Designing a helical minibinder against ribosomal protein uS4

The site on the bacterial small ribosomal subunit protein uS4 posed a problem in mixed chemistry. A binder had to cover greasy leucine and phenylalanine side chains on the target's helices while also satisfying a neighboring loop, where backbone polar groups lay among hydrophobic and basic side chains.

The target sequence was: MSERQFKRFFEEARRMRGDTAENLVGLLERRLDTVVYRANFVPTMFAARQLVNHGHVLVNGKRVNIPSYLVNEGDVIEIREKSRNHPLVVESLQNPERDVPDYISLDAKNMRATFLRCRSMGRCPIRSRWTSIW

The starting binder, of 93 residues, was: MTPKELLKESRDLHERLKNLDFSDPDEYAEQLIGLVGQMQFVMNQFLDFEGEDEDDEEVLRYERKIYKVYDQFMDDFEVSYERVIEEKKKESQ

Predicted structure:
């Protein structure tokens, strides 16, 4: 992400109508482990966290082993070539348990997902239960 | 910025997060978002720098340190976020 794109996103988040706490929830929904899970690379959040921790995941071609890394708009998340035979990944992509959200574009054949953008108007199908409190 | 400077900035941001005063949930939340944004900017600069010379041993040494700081920062951010949510729940009750 360019510095200009980042500053614009940050400024837009601060100016969004609605609750600042909802904006905070939106940041947490962009965690790398969450995106890996929602793209159906693995069947569980625990497996997603472990996949990232063990260095099997690339962000824009660079190994990022931080489950809490916040994915930016346009980031390409993919399974490292050496890891494409990982049994959980292969099984999960062949037998998906969930629909991939519309803010993620999955190329299952190449084990690659693009994070598009989560709009505040509820376009993110996964909201924290804390959003229902607000 | 050099990797050394990026590491220093990431540590300064982590300290600022830990020392952030909680007084009003909305203002606290805005300050949290600001710090996350600055940390994300630091991380993106480092990832761009590393992509140019990812086999450099000095760069790899800083990678490990910066990733550790970022992970700790995000752990503390999540605690701070939960505090905002708890205080907002009290206001709505």
């Amino acid at each position: 992400m360019s510095e200009r794109q980042f500053k614009r996103f940050f400024e837009e988040a601060r100016r969004m109508r609605g609750d600042t706490a909802e904006n905070l929830v939106g940041l947490l929904e962009r965690r790398l482990d969450t995106v890996v899970y929602r793209a159906n690379f693995v069947p569980t959040m625990f497996a997603a966290r472990q996949l990232v921790n063990h260095g099997h995941v690339l962000v824009n071609g660079k190994r990022v082993n931080i489950p809490s890394y916040l994915v930016n708009e346009g980031d390409v998340i993919e399974i490292r070539e050496k890891s494409r035979n990982h049994p959980l990944v292969v099984e999960s992509l062949q037998n998906p348990e969930r629909d991939v959200p519309d803010y993620i574009s999955l190329d299952a054949k190449n084990m690659r997902a693009t994070f598009l953008r989560c709009r505040s108007m509820g376009r993110c199908p996964i909201r924290s239960r804390w959003t229902s409190i607000w | 910025m050099t990797p050394k400077e990026l590491l220093k900035e990431s540590r300064d941001l982590h300290e600022r997060l830990k020392n952030l005063d909680f007084s009003d949930p909305d203002e606290y939340a805005e300050q949290l978002i600001g710090l996350v944004g600055q940390m994300q900017f630091v991380m993106n600069q480092f990832l761009d720098f590393e992509g140019e010379d990812e086999d450099d041993e000095e760069v790899l040494r800083y990678e490990r340190k910066i990733y550790k700081v970022y992970d700790q920062f995000m752990d503390d951010f999540e605690v701070s976020y939960e505090r905002v949510i708890e205080e907002k729940k009290k206001e709505s009750q």

The binder met this surface with its second and third helices. Its Q40, M43, N44, L47, Y67, Y70 and M74 engaged the target loop from R63 to N72, while F77 and Y81 lay against target L24 and L28. All structures and binding changes described here were computed, and none was observed experimentally. Each mutant was made from, and compared with, the best design so far, called the parent sequence.

1. The Q38W/K89V binder was predicted to be a far weaker hit than the parent sequence. Q38, in helix 2, had only grazed target F6, and K89, in helix 3, had rested against target I133. No reliable complex emerged, so the effects of the bulky indole and the shortened side chain could not be separated.

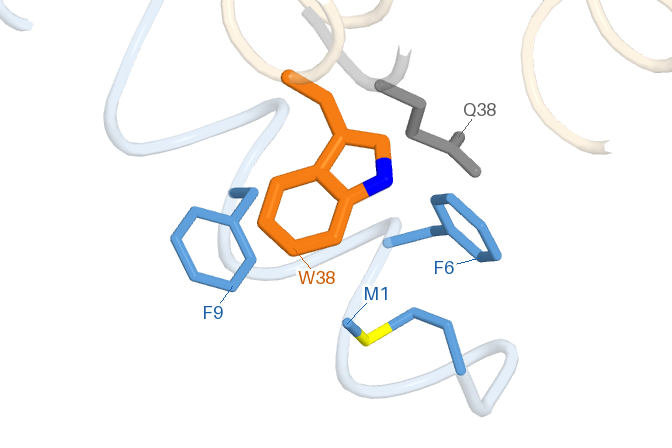
Q38W near target M1, F6 and F9, with the old side chain gray, the new one orange and target residues blue. Here and below, any dashes link polar atoms that lie close in one sampled model; only those that persist from model to model count as bonds in the text.

2. The predicted hold of Q38M/F41M on the target was much looser. The mutant could not be placed with confidence, although in the parent these helix 2 residues offered little beyond the light touch of Q38 on target F6. The contacts did not explain the loss.

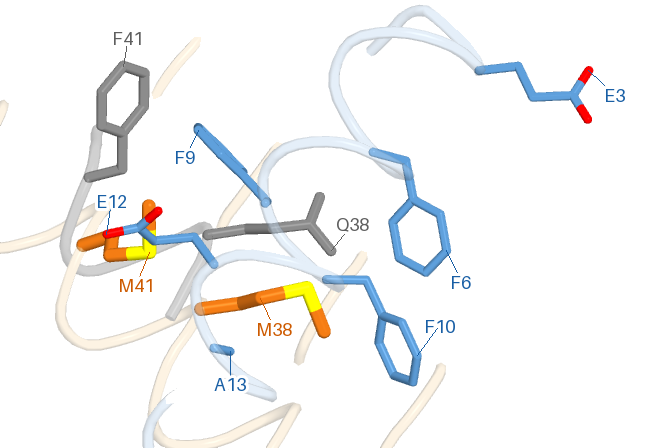
Q38M and F41M with target E3, F6, F9, F10, E12 and A13.

3. For N44A/Y81W, the computed strength of binding shrank sharply. In helix 2, N44 had hydrogen-bonded to target Y69 and N72, which alanine cannot do. In helix 3, Y81 had nestled against target L24, V25, L28 and W130, where tryptophan may have fitted poorly. No dependable model showed which mattered more.

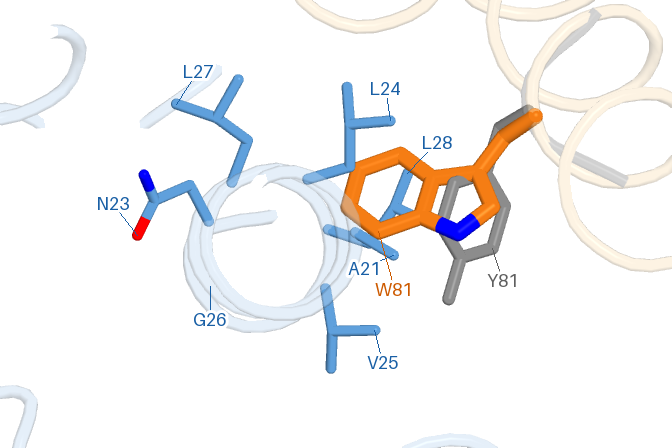
Y81W, overlaid on the parent's pose, near target L24, V25 and L28.

4. Set against the parent sequence, E50I/E82A was indistinguishable in predicted binding. E50, in helix 2, had brushed target K62; in a shifted pose, I50 hydrogen-bonded to it through the backbone and leaned on target R63. In helix 3, A82 reached target F9, whereas E82 had lacked a steady partner. Binder E52 also gained a salt bridge to target R80, while Y81 left target V25. The extra contacts brought no net benefit, and the parent was kept.

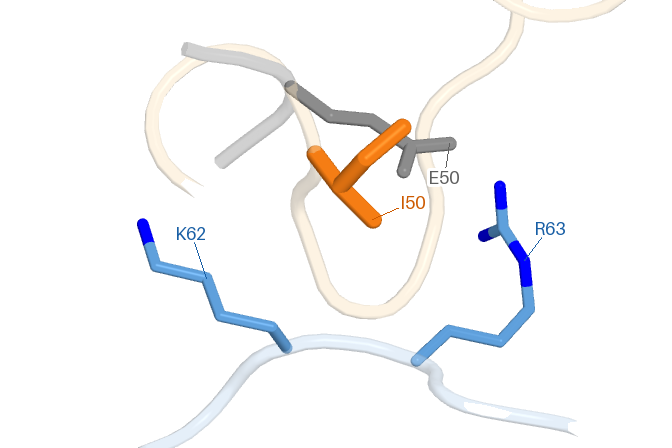
E50I beside target K62 and R63, with the parent overlaid on the new pose.

5. With G37N/Y81L in place, predicted binding was stronger. The pose shifted: L81 kept target L24 and L28, gave up V25 and W130, and gained F9. Binder E82 and I85 also reached F9, and I85 met target M16. The smaller leucine plausibly let helix 3 settle onto this hydrophobic patch. Neither G37 nor N37 made steady contact, though replacing glycine may have steadied helix 2. Both mutations entered the parent sequence.

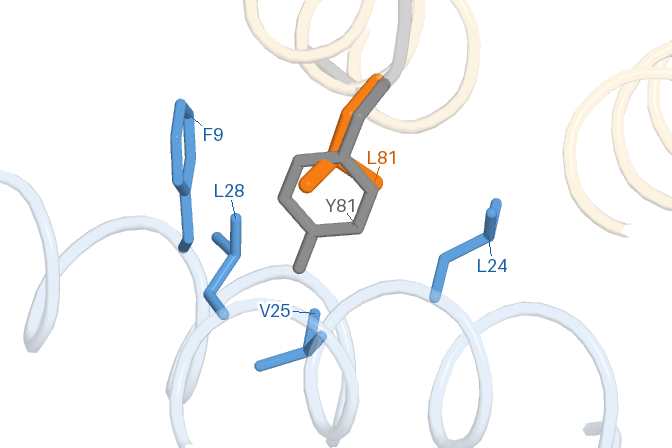
Y81L among target F9, L24, V25 and L28, with the parent overlaid on the new pose.

6. Modelling Q45L/D71T suggested better binding. Position 45, in helix 2, had no steady target contact before or after. In helix 3, D71 had pressed on target I66 and hydrogen-bonded to S68, whereas T71 only skimmed I66. The contacts thus did not explain the gain, although removing a charge beside a hydrophobic residue may have eased the cost of shedding water. This mutant became the parent sequence.

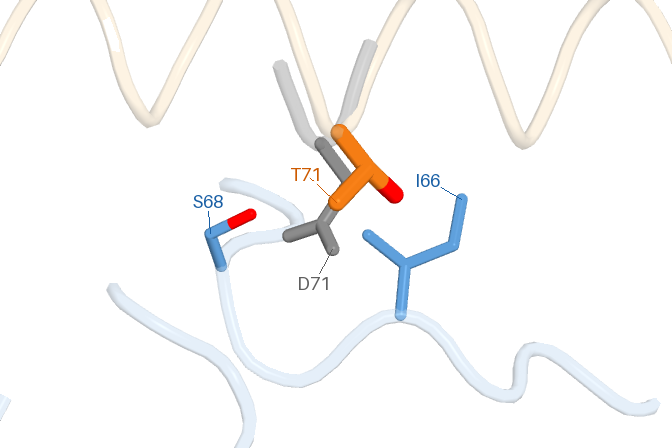
D71T beside target I66 and S68.

7. The L47Q/I85S binder was a far weaker predicted hit. Q47, in helix 2, stayed against target Y69 as leucine had and added a hydrogen bond to it, but the bonds from binder N44 to Y69 and from binder Y67 to the target R63 backbone disappeared. In helix 3, S85 touched target W130 instead of the F9 and E12 that isoleucine had covered. Polar side chains probably served these hydrophobic contacts poorly.

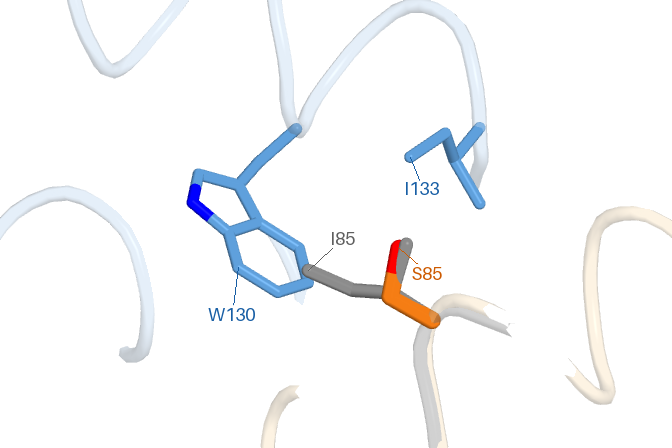
I85S near target W130 and I133, with the parent overlaid on the new pose.

8. The modelled hold of Y70F/E82R was much looser. F70, in helix 3, still lay against target I66 and Y69 but lacked the hydroxyl that had bonded to the target L70 backbone. R82 lost the contact of E82 with target F9, and binder Y67 lost its bond to target R63. The missing hydroxyl was a plausible cause, though not an isolated one.

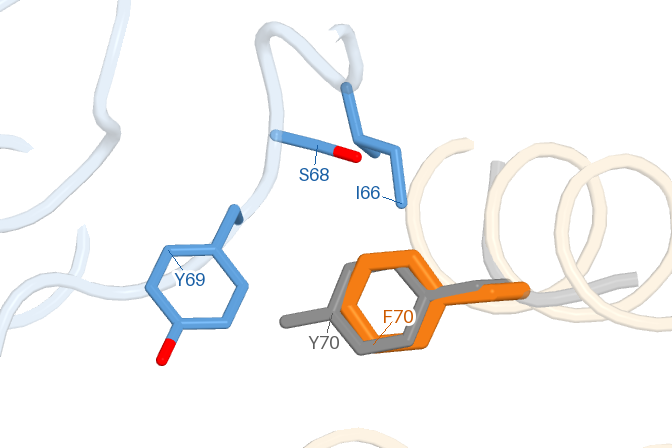
Y70F with target I66, S68 and Y69, the parent overlaid on the new pose.

9. For V36Y/L81F, predicted binding strength fell steeply, and no trustworthy pose was found. V36, in helix 2, had sat against target L27, and L81 against target L24 and L28. Either aromatic ring may have been too large for the space its aliphatic predecessor filled.

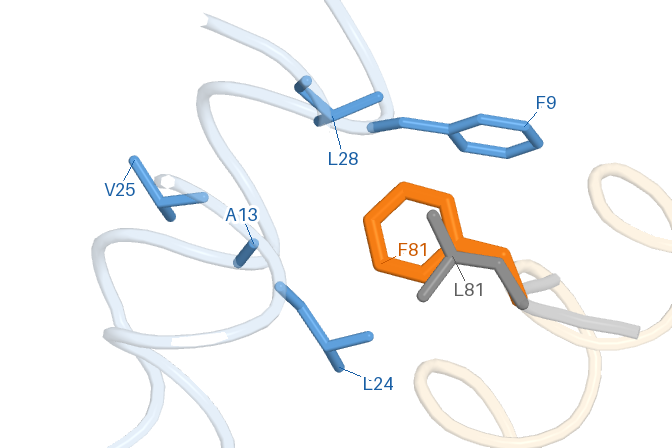
L81F with target F9, A13, L24, V25 and L28.

10. Beside the parent sequence, N37L/L81W was computed to be far inferior in binding. Unlike N37, L37 just reached target L27, which binder I33 also engaged. W81 lay on target F9 and L24 but lost the contact of leucine with L28. Every aromatic tried at 81 had now belonged to a design ranked below its leucine counterpart, suggesting that shape mattered more than size, although other mutations always accompanied the change.

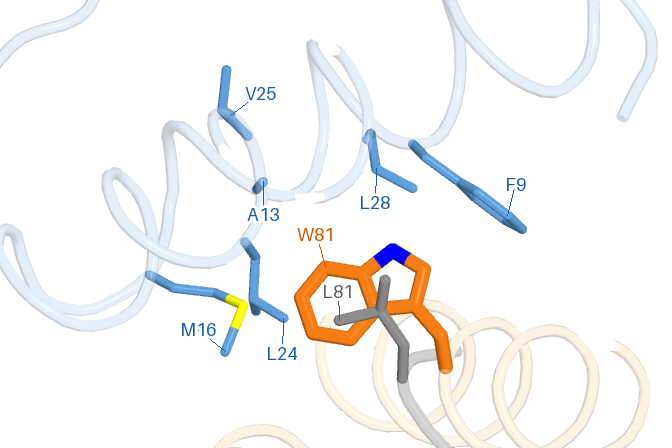
L81W with target F9, A13, M16, L24, V25 and L28.

11. With M43V/M74F in place, predicted binding was much weaker. M43, in helix 2, had rested on target Y69, which the shorter valine hardly reached. F74, in helix 3, kept the contacts of methionine with target S68 and L70, but binder Y67 lost its bond to the target R63 backbone. Flexible methionines may have followed the loop's contour better.

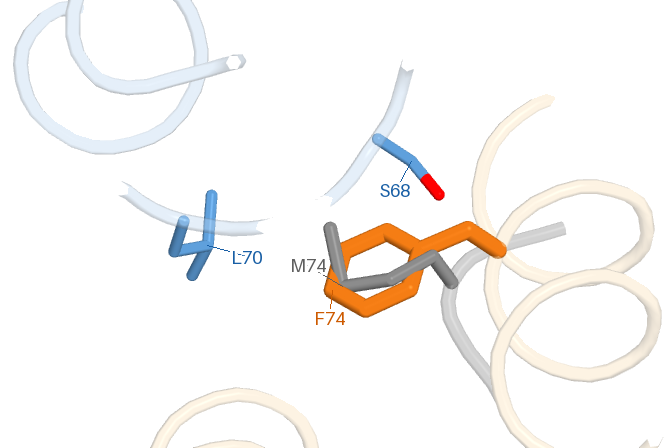
M74F against target S68 and L70.

12. Calculations on G51W/Y70Q suggested far poorer binding, with no credible pose. G51, in a binder loop, had lightly touched target K62, and tryptophan may have strained that turn. Glutamine at 70 lacked the ring that had covered target I66 and Y69, and was probably too short to preserve the bond to target L70.

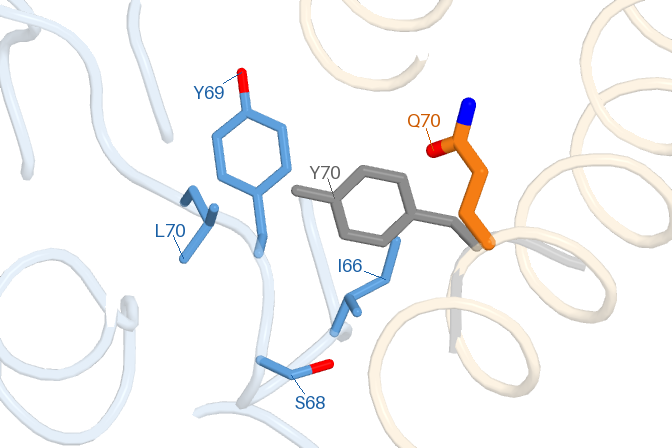
Y70Q, overlaid on the parent's pose, with target I66, S68, Y69 and L70.

13. The E50L/E82R binder was predicted to be a hit comparable to the parent sequence, which was retained. L50 turned a glancing contact with target K62 into a backbone hydrogen bond, and binder L47 gained contacts with target K62 and V64. Meanwhile R82 left target F9, and binder N44 lost its bond to target Y69. The tolerance of E82R here pointed to Y70F as the likelier liability in mutant 8, unless E50L had compensated.

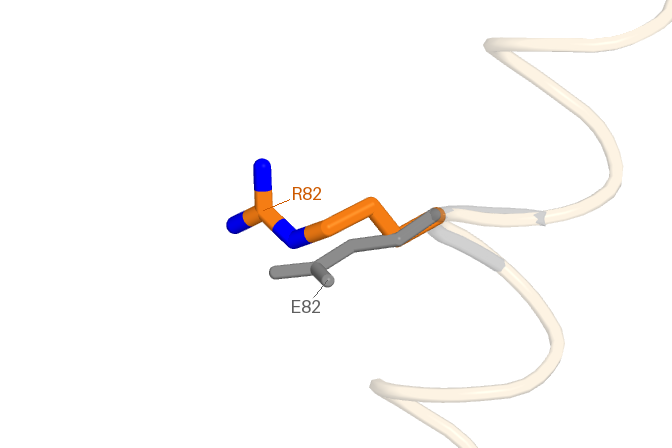
E82R, with the parent overlaid on the new pose and no target residue close enough to draw.

14. The predicted hold of A29R/M43F was looser. Both mutations lay in helix 2. A29 had touched target T20, whereas R29 lay on A21 and L24; F43 kept target Y69 and added I66. Despite these wider contacts, a charged side chain by the leucine patch or a rigid ring against the loop may have been costly.

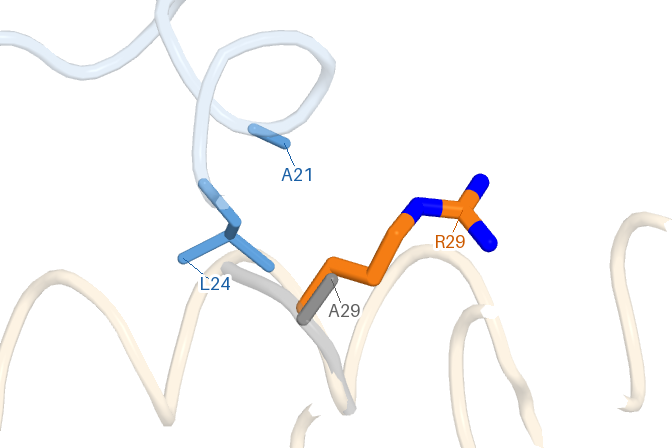
A29R near target A21 and L24, with the parent overlaid on the new pose.

15. For N37S/E50Y, the computed strength of binding persisted. S37, like N37, had no steady partner, and Y50 lost the faint contact with target K62. Binder D48 formed a salt bridge with that lysine, and L47 reached target V64. Both mutated positions appeared peripheral, and the parent sequence stood.

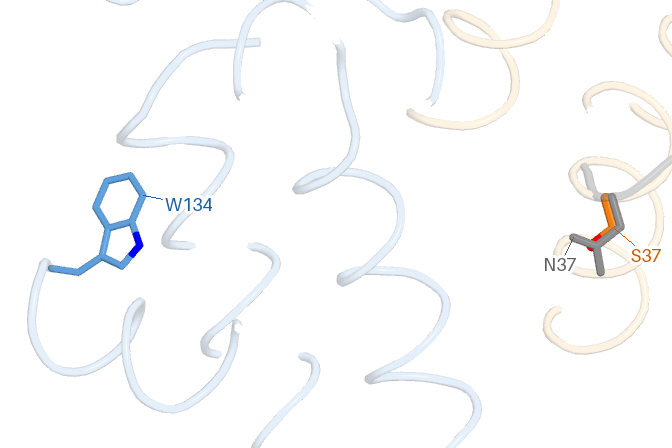
N37S with target W134.

16. Compared with the parent sequence, Q40E/M43L was far inferior in predicted binding. In helix 2, L43 kept the contact with target Y69. E40 still touched target L70 and gained a salt bridge to R30, but a carboxylate cannot donate the hydrogen bond that Q40 had made to the L70 backbone. Binder Y70 switched from the backbone of target L70 to that of S68, while binder N44 and Y67 lost their bonds to target N72 and R63. The salt bridge apparently could not repay this disruption.

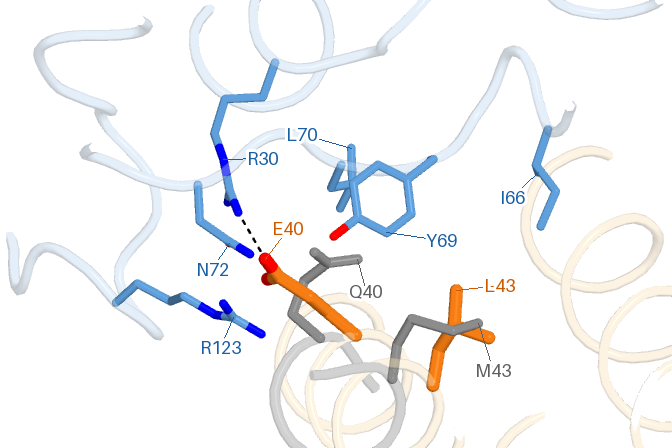
Q40E and M43L with target R30, I66, Y69, L70, N72 and R123.

The best design was mutant 6, carrying G37N/Q45L/D71T/Y81L. It had a confidently modelled interface and was predicted to bind far better than the starting binder.

Its sequence was: MTPKELLKESRDLHERLKNLDFSDPDEYAEQLIGLVNQMQFVMNLFLDFEGEDEDDEEVLRYERKIYKVYTQFMDDFEVSLERVIEEKKKESQ

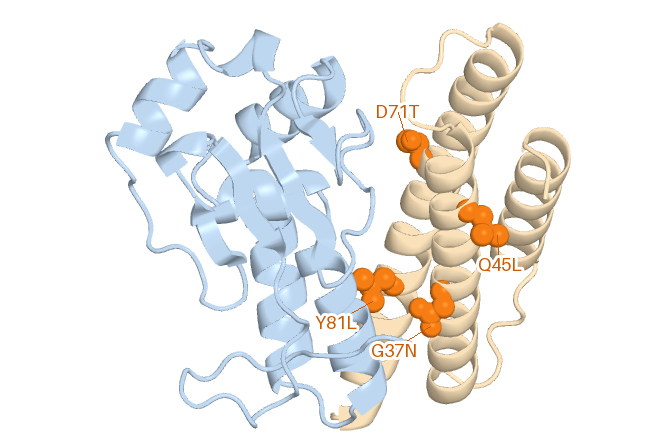
The final complex, with the target pale blue, the binder pale orange and the mutated side chains as orange spheres.

At the target loop, the predictions favored precisely placed hydrogen-bond donors: binder Q40 and Y70 to the L70 backbone, Y67 to the R63 backbone, and N44 to Y69 and N72. Every modelled complex that lost the Y67 bond ranked far lower. Around these donors, the preferred designs kept M43 and L47 on target Y69 and M74 on target S68 and L70, with neutral threonine at 71.

On the target's helices, the predictions favored hydrophobic side chains of fitting size: binder A29 on T20, I33 on L24, V36 on L27, F77 on L24 and L27, L81 on L24 and L28, and I85 on F9. Binder E78 paired with target R31, and K88 rested on target M16. Positions 37, 50 and 82 tolerated some variation. Because mutations came in pairs, individual preferences remained inferences, but the predictions argued against aromatics at 36 or 81, polar residues at 47 or 85, replacing M43, and trading the loop's hydrogen bonds for a salt bridge.